The binder covers a mostly helical surface on a TetR/AcrR family transcriptional repressor of the nem operon from Pseudoteredinibacter. This surface runs from a methionine-rich helix, across a loop bearing a histidine, to helices that mix nonpolar and charged side chains.

Target sequence: MARPRQFDREAAVMVAMNEFWQKGYSGVSVKSLCERLSITRSSFYNSFESLDALFEESMNLYLSHNPMQQLQDEDIPANEAIRNCFRVLCRLRAKDKLHRGCLIINTLNEGSAMPKATAQALESKIDNAIHALEAAVERAKKEKLIDRKQNSRALALCLQSLATGINTLSTQVHDEAELWGIADTTLSGLGF

Starting minibinder, 64 residues: MSEEEKEKFKKKYKLFKAYMKLVYGIDELDEDIKKLFIAEFIAGESKEAKKKVRKEMYKKLEKM

Computed backbone of the complex, before any changes:
Amino acid sequence: MARPRQFDREAAVMVAMNEFWQKGYSGVSVKSLCERLSITRSSFYNSFESLDALFEESMNLYLSHNPMQQLQDEDIPANEAIRNCFRVLCRLRAKDKLHRGCLIINTLNEGSAMPKATAQALESKIDNAIHALEAAVERAKKEKLIDRKQNSRALALCLQSLATGINTLSTQVHDEAELWGIADTTLSGLGF
Amino acid sequence: MSEEEKEKFKKKYKLFKAYMKLVYGIDELDEDIKKLFIAEFIAGESKEAKKKVRKEMYKKLEKM
């Protein structure tokens, strides 16, 4: 029986997402993706506007079931929502057998040259995360769980820095309890 | 559901399973997760309905 030749665009985005995640932004080329997907360069460009457009789609797919979404759960106290996000982050990174860290943070730290629109798309993912954290901090203030006089932006940046550190260290620190120890210690010190 | 909707669901669920395996290392989704995915698919473009279903789905995935 002849092998199916259907091109599954959504499956291809998932393959691309994993390639960017494992090899970095600069480690992925149209040639390497065409080889991985068993398609021609012509077929690639018929399906995707560019490698950078595909990278953008990969970031969106990566974030489609992101633990950060728990920050918006207003049915629980804001400090619990914040702690739950970090608890889940630590568990997921410890369970990742490939220890790949975070696609978004890895790419930001890579520092590779990229078109302005691509750089803005990458930066917007981090900006969105910081804004979500800041909203959660503001909710914690409103709920009287932390001091209302604390700078919400500064706390959000501290929390984002904690997430960045955990994601990065998870490539070398694989034990869930050790990763959570970082989060628990820091969160407690910040008042969460 | 029409035959077209059934095929669209089948394809989306296959991709969701692949995502869960790739991103979270979850090789098999239990029946509760499948039911929640069906509910999300049926919700279509309703942001409010999807938000409720995703909240429950995420809670179950955290415990897997």
């Amino acid at each position: 029986m002849a092998r199916p030749r259907q091109f599954d665009r959504e499956a291809a985005v998932m393959v691309a997402m994993n390639e960017f995640w494992q090899k970095g932004y600069s480690g992925v080329s149209v040639k390497s993706l065409c080889e991985r997907l068993s398609i021609t360069r012509s077929s690639f460009y018929n399906s995707f506007e560019s490698l950078d457009a595909l990278f953008e789609e990969s970031m969106n797919l990566y974030l489609s079931h992101n633990p950060m979404q728990q920050l918006q759960d207003e049915d629980i106290p804001a400090n619990e929502a914040i702690r739950n996000c970090f608890r889940v982050l630590c568990r997921l990174r410890a369970k990742d057998k490939l220890h790949r860290g975070c696609l978004i943070i890895n790419t930001l730290n890579e520092g590779s040259a990229m078109p302005k629109a691509t750089a803005q798309a990458l930066e917007s993912k981090i900006d969105n995360a910081i804004h979500a954290l800041e909203a959660a901090v503001e909710r914690a203030k409103k709920e009287k769980l932390i001091d209302r006089k604390q700078n919400s932006r500064a706390l959000a940046l501290c929390l984002q820095s904690l997430a960045t550190g955990i994601n990065t260290l998870s490539t070398q620190v694989h034990d869930e309890a050790e990763l959570w120890g970082i989060a628990d210690t820091t969160l407690s010190g910040l008042g969460f | 559901m029409s035959e077209e909707e059934k095929e669209k669901f089948k394809k989306k669920y296959k991709l969701f399973k692949a995502y869960m395996k790739l991103v979270y290392g979850i090789d098999e989704l239990d029946e509760d997760i499948k039911k929640l995915f069906i509910a999300e698919f049926i919700a279509g473009e309703s942001k409010e309905a999807k938000k409720k279903v995703r909240k429950e789905m995420y809670k179950k995935l955290e415990k897997m």

At the start, binder Leu15, Ala18, Tyr19 and Leu22 lie against target Met14, while binder Phe16, Tyr19, Met20, Tyr24 and Tyr58 gather around target His65. All structures and outcomes here are computed predictions, so real binding may differ.

## Step 1: positions 16 and 63

Mutating phenylalanine 16 to valine and lysine 63 to glutamate is expected to hurt badly. Phe16 rests on target His65 and Lys63 only grazes target Arg91, but the variant cannot be placed reliably. Losing the aromatic ring is a plausible cause, though the mutations are not tested separately. The starting design stays.

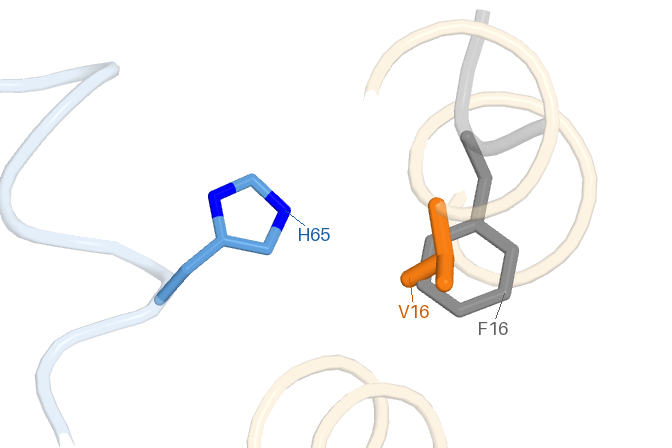
Phenylalanine 16 to valine beside target His65, with the old side chain gray, the new one orange and target residues blue. In every panel, a dashed line is a polar contact in that particular model; the discussion ignores those that don't recur across predictions.

## Step 2: positions 58 and 62

Tyrosine 58 to tryptophan, with glutamate 62 to alanine, is expected to help. On the binder's third helix, Trp58 keeps the tyrosine's contacts with target His65, Asn66, Pro67 and Gln70, reaches Val88 and Leu92, and hydrogen bonds to Gln69. Ala62 gives up target Val88 but retains the backbone hydrogen bond to Arg91, and binder Lys51 now meets target Gln72. The larger ring may use space that the glutamate vacates. Both mutations carry forward.

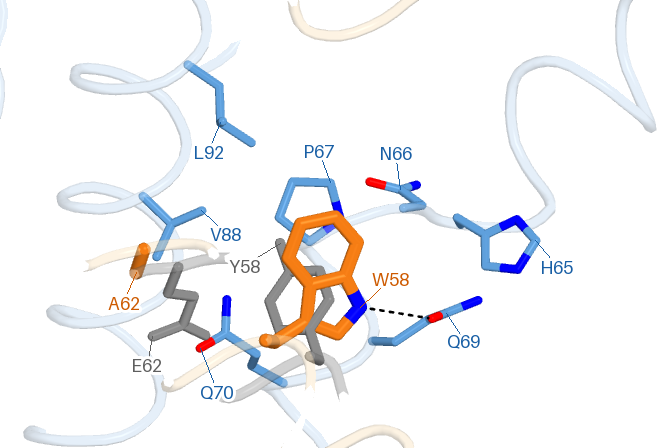
Tyrosine 58 to tryptophan and glutamate 62 to alanine, with target His65, Gln69, Val88 and Leu92.

## Step 3: position 18

Changing alanine 18 to glutamate is expected to make little difference. Both residues touch target Met14 from the binder's first helix, and the added charge finds no partner. Ala18 stays.

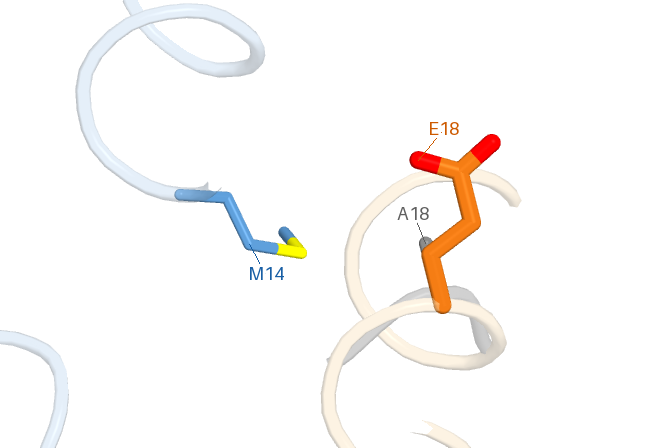
Alanine 18 to glutamate beside target Met14.

## Step 4: positions 15 and 19

Together, leucine 15 to methionine and tyrosine 19 to tryptophan are expected to hurt. Met15 keeps target Glu10, and Trp19 keeps Leu61 and His65, its hydrogen bond moving from the backbone of target Tyr62 to that of Leu61. Both positions lose target Met14, which suggests that covering this nonpolar side chain matters. The pair is dropped.

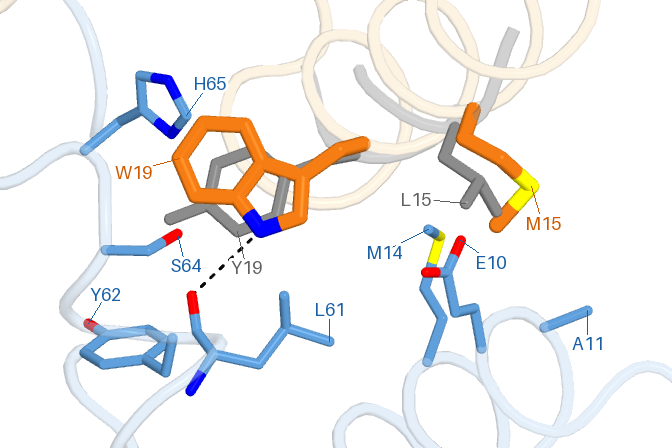
Leucine 15 to methionine and tyrosine 19 to tryptophan, near target Glu10, Met14, Leu61 and His65.

## Step 5: positions 16, 23 and 24

This step takes phenylalanine 16 to tyrosine, valine 23 to tyrosine and tyrosine 24 to lysine, and is expected to hurt severely. In the best design so far, Phe16 touches target His65, Val23 meets Trp21, and the loop residue Tyr24 lies against Pro67 and Leu92. The variant has no dependable binding geometry. Crowding at 23 or a charge in the nonpolar surroundings of 24 could be responsible. None is kept.

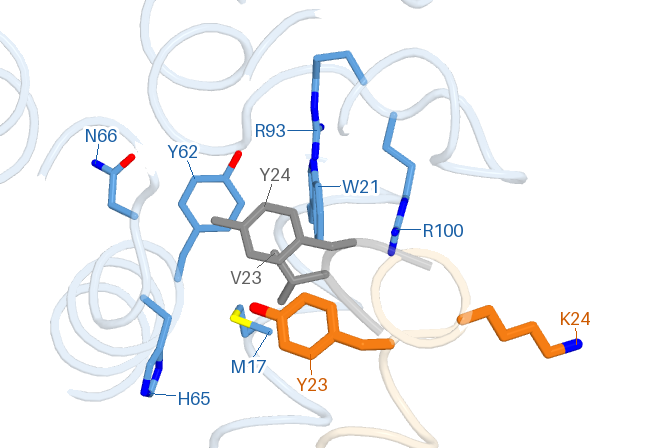
Valine 23 to tyrosine and tyrosine 24 to lysine, overlaid on the earlier design's pose near target Trp21, His65 and Arg93.

## Step 6: positions 6, 22 and 24

With lysine 6 to leucine, leucine 22 to isoleucine and tyrosine 24 to leucine, the expected effect is neutral. Position 6 makes no lasting contact either way. Ile22 loses target Met17 but keeps Met14, Asn18 and the backbone hydrogen bond to Arg100. Leu24 loses target Pro67 and the bond to the His65 backbone, yet still covers Leu92, so nonpolar contact may do much of the work here. The best design so far stands.

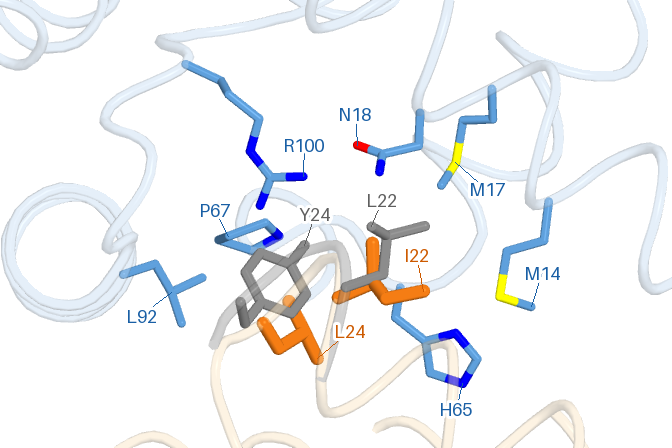
Leucine 22 to isoleucine and tyrosine 24 to leucine, with target Met14, Asn18, His65 and Leu92.

## Step 7: positions 18 and 58

Alanine 18 to isoleucine plus tryptophan 58 to leucine is expected neither to help nor to hurt. Ile18 still touches target Met14, while Leu58 reaches only His65, Asn66 and Gln69. Gains elsewhere may offset the missing ring: binder Lys12 forms a salt bridge with target Glu10, and binder Met20 meets His65. Neither mutation is retained.

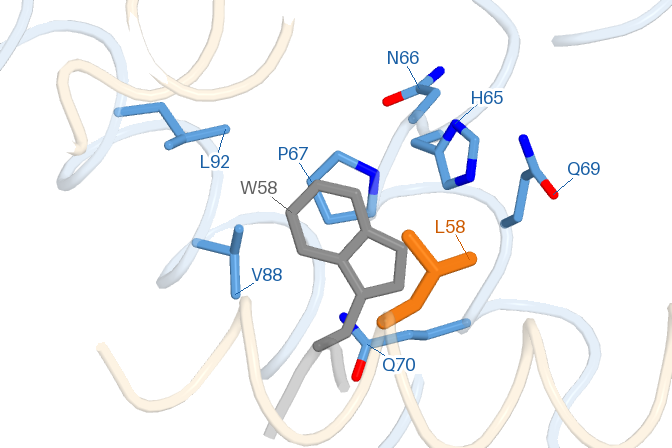
Tryptophan 58 to leucine among target His65, Asn66, Gln69, Val88 and Leu92.

## Step 8: positions 22, 24 and 62

Combining leucine 22 to isoleucine, tyrosine 24 to arginine and alanine 62 to glutamine is expected to hurt greatly. No trustworthy placement emerges, so new contacts cannot be read. Since Ile22 is tolerated in step 6, suspicion falls on a charge replacing the ring beside target Leu92, although Gln62 may contribute. All three are discarded.

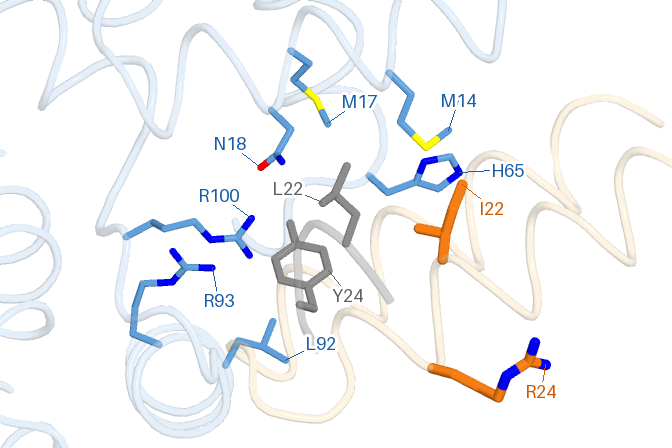
Leucine 22 to isoleucine and tyrosine 24 to arginine, overlaid on the earlier design's pose near target Met14, His65 and Leu92.

## Step 9: positions 9, 19 and 25

Phenylalanine 9 to leucine, tyrosine 19 to phenylalanine and glycine 25 to proline are jointly expected to help. Position 9 stays off the interface. Phe19 gives up the hydrogen bond to the target Tyr62 backbone and adds Met17 to its contacts with Met14, Leu61 and His65. Unlike the glycine, Pro25 touches target Leu92 and Lys95, and binder Tyr24 now bonds to the His65 side chain instead of its backbone. A better nonpolar fit and a stiffer loop are both possible reasons. All three carry forward.

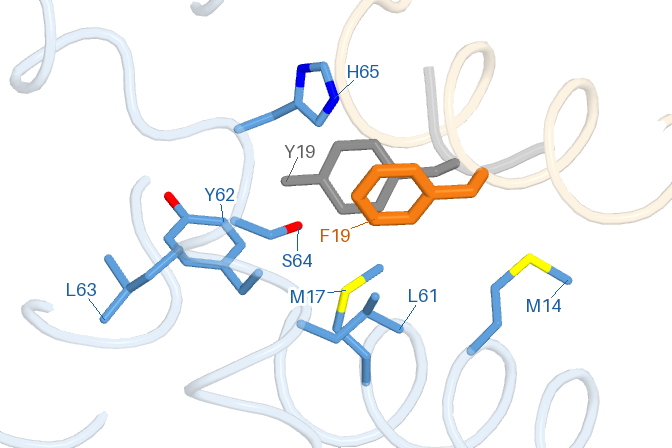
Tyrosine 19 to phenylalanine among target Met14, Met17, Leu61, Tyr62 and His65.

## Step 10: positions 19, 22 and 62

Returning phenylalanine 19 to tyrosine, alongside leucine 22 to isoleucine and alanine 62 to isoleucine, is expected to hurt. Tyr19 keeps the same neighbors and adds a hydrogen bond to target His65. Ile22 trades target Met14 and Asn18 for Trp21, and Ile62 trades Arg87 for Val88. Binder Ala18 also leaves Met14, so uncovering that methionine may outweigh the extra bond. The set is dropped.

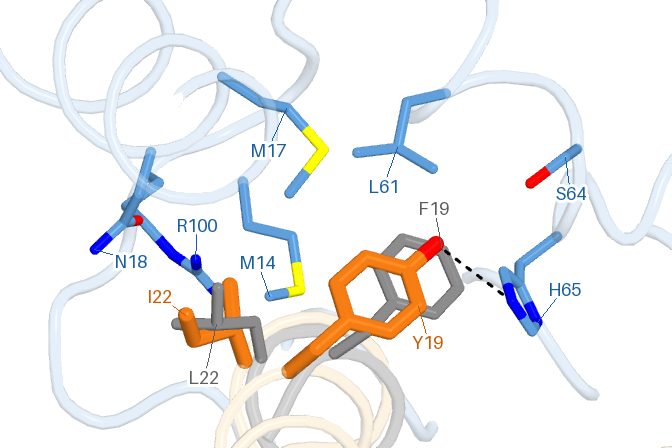
Phenylalanine 19 to tyrosine and leucine 22 to isoleucine, with target Met14, Asn18 and His65.

## Step 11: position 24

On its own, tyrosine 24 to glutamine is expected to hurt sharply. Gln24 still touches target Leu92 but loses both the packing and the hydrogen bond with His65. A new salt bridge from binder Glu28 to target Lys97 does not make up for it. Given the earlier tolerance of leucine, the position probably needs nonpolar bulk. Tyr24 stays.

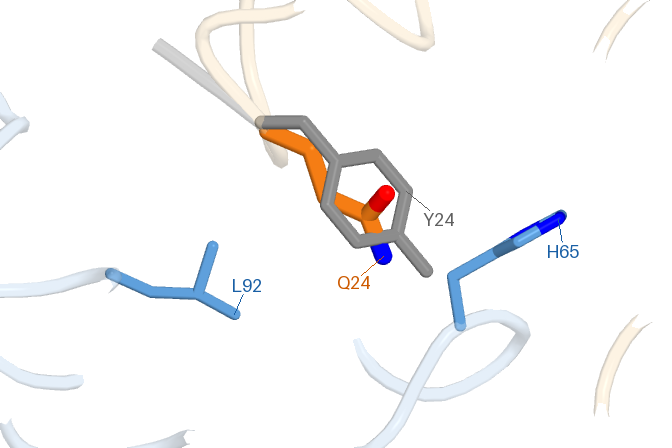
Tyrosine 24 to glutamine beside target His65 and Leu92.

## Step 12: positions 19 and 40

Mutating phenylalanine 19 to aspartate and glutamate 40 to tyrosine is expected to hurt a great deal. The binder shifts: Asp19 leaves target Met17, Leu61 and His65 and pairs with Asn18 and Arg36. On the binder's second helix, Tyr40 loses the glutamate's hydrogen bond to target His65. A carboxylate likely suits the nonpolar patch poorly, but either mutation could contribute. Neither is kept.

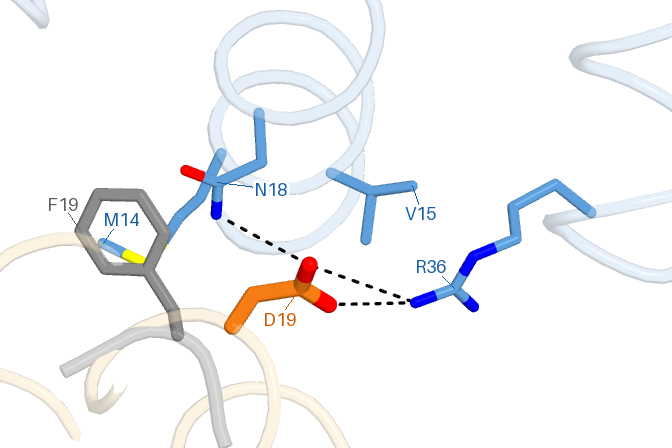
Phenylalanine 19 to aspartate, with the old binder overlaid on the new pose near target Met14, Val15, Asn18 and Arg36.

## Step 13: positions 22 and 40

Leucine 22 to tyrosine with glutamate 40 to serine is expected to hurt heavily. Leu22 fits against target Met14 and Asn18, and Glu40 bonds to His65, whereas the variant finds no convincing position. The ring may be too large, or the serine too short to reach. The best design so far is unchanged.

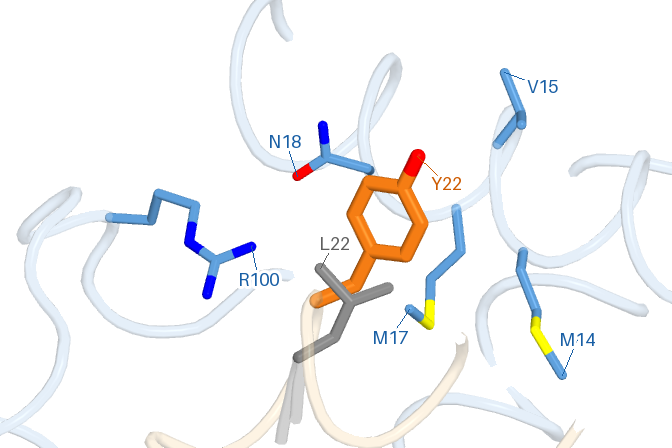
Leucine 22 to tyrosine near target Met14, Met17, Asn18 and Arg100.

## Step 14: position 55

The single mutation of lysine 55 to tryptophan is expected to help. Lys55 forms salt bridges with target Asp73 and Asp75. Trp55 instead lies across target Gln70, Gln72 and Asp73 and hydrogen bonds to the Gln69 backbone. Binder Ile26 also gains target Leu92, and Trp58 regains Val88. Salt bridges exposed to water are often weak, so the new bond and packing may be worth more. Trp55 carries forward.

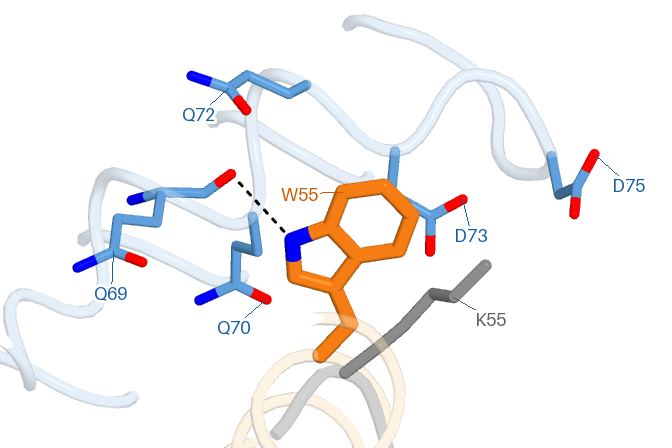
Lysine 55 to tryptophan beside target Gln69, Gln70, Gln72, Asp73 and Asp75.

## Step 15: positions 22 and 55

From leucine 22 to serine and tryptophan 55 to glutamine, little net change is expected. Ser22 replaces packing against target Met14 and Asn18 with hydrogen bonds to Asn18 and Arg100. Gln55 loses the ring's packing but keeps the bond to the target Gln69 backbone, hinting that this bond matters more than bulk. Neither is adopted.

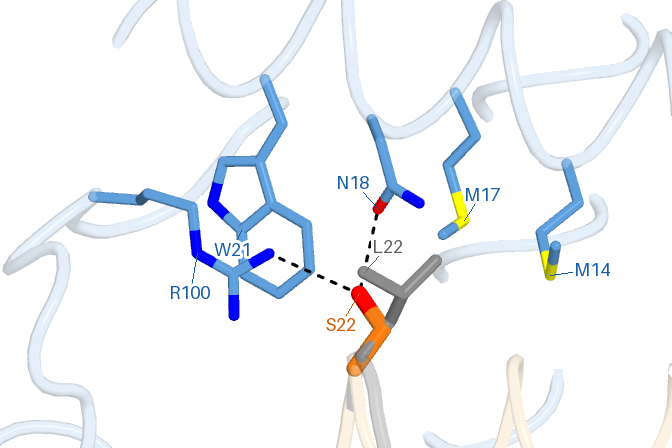
Leucine 22 to serine near target Met14, Asn18, Trp21 and Arg100.

## The resulting design

The best design overall comes from step 14 and is predicted to be far better than the start. It carries Leu9, Phe19, Pro25, Trp55, Trp58 and Ala62.

Final sequence: MSEEEKEKLKKKYKLFKAFMKLVYPIDELDEDIKKLFIAEFIAGESKEAKKKVRWEMWKKLAKM

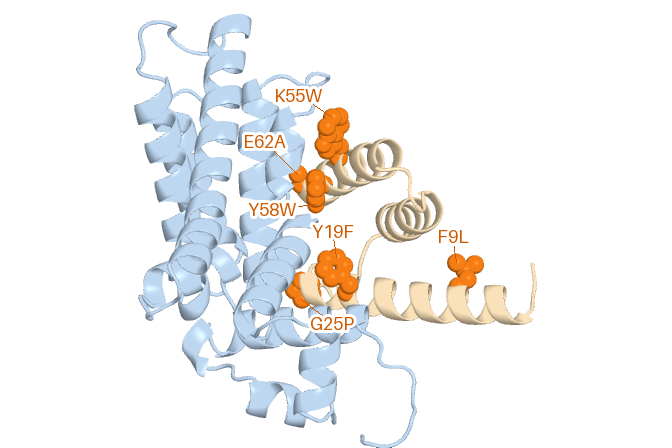
The whole final complex, with the target pale blue, the binder pale orange and side chains that differ from the start as orange spheres.

## What this target wants

The predictions favor nonpolar cover over target Met14, Met17 and Leu61, supplied by binder Leu15, Ala18, Phe19 and Leu22. Position 18 is permissive, and 22 can accept a small hydrogen-bonding residue. Target His65 is the hub, surrounded by binder Phe19, Met20, Tyr24, Glu40 and Trp58. The clearest evidence supports nonpolar bulk at 24, beside target Leu92, and tryptophan over lysine at 55, where a neutral donor can reach the target Gln69 backbone. Phe19, Pro25, Trp58 and Ala62 are favored only as parts of combinations.

The predictions argue against glutamine at 24. Less certainly, because other mutations accompany them, they also disfavor positive charge at 24, aspartate or tryptophan at 19, tyrosine at 22, and replacing Phe16 or Glu40.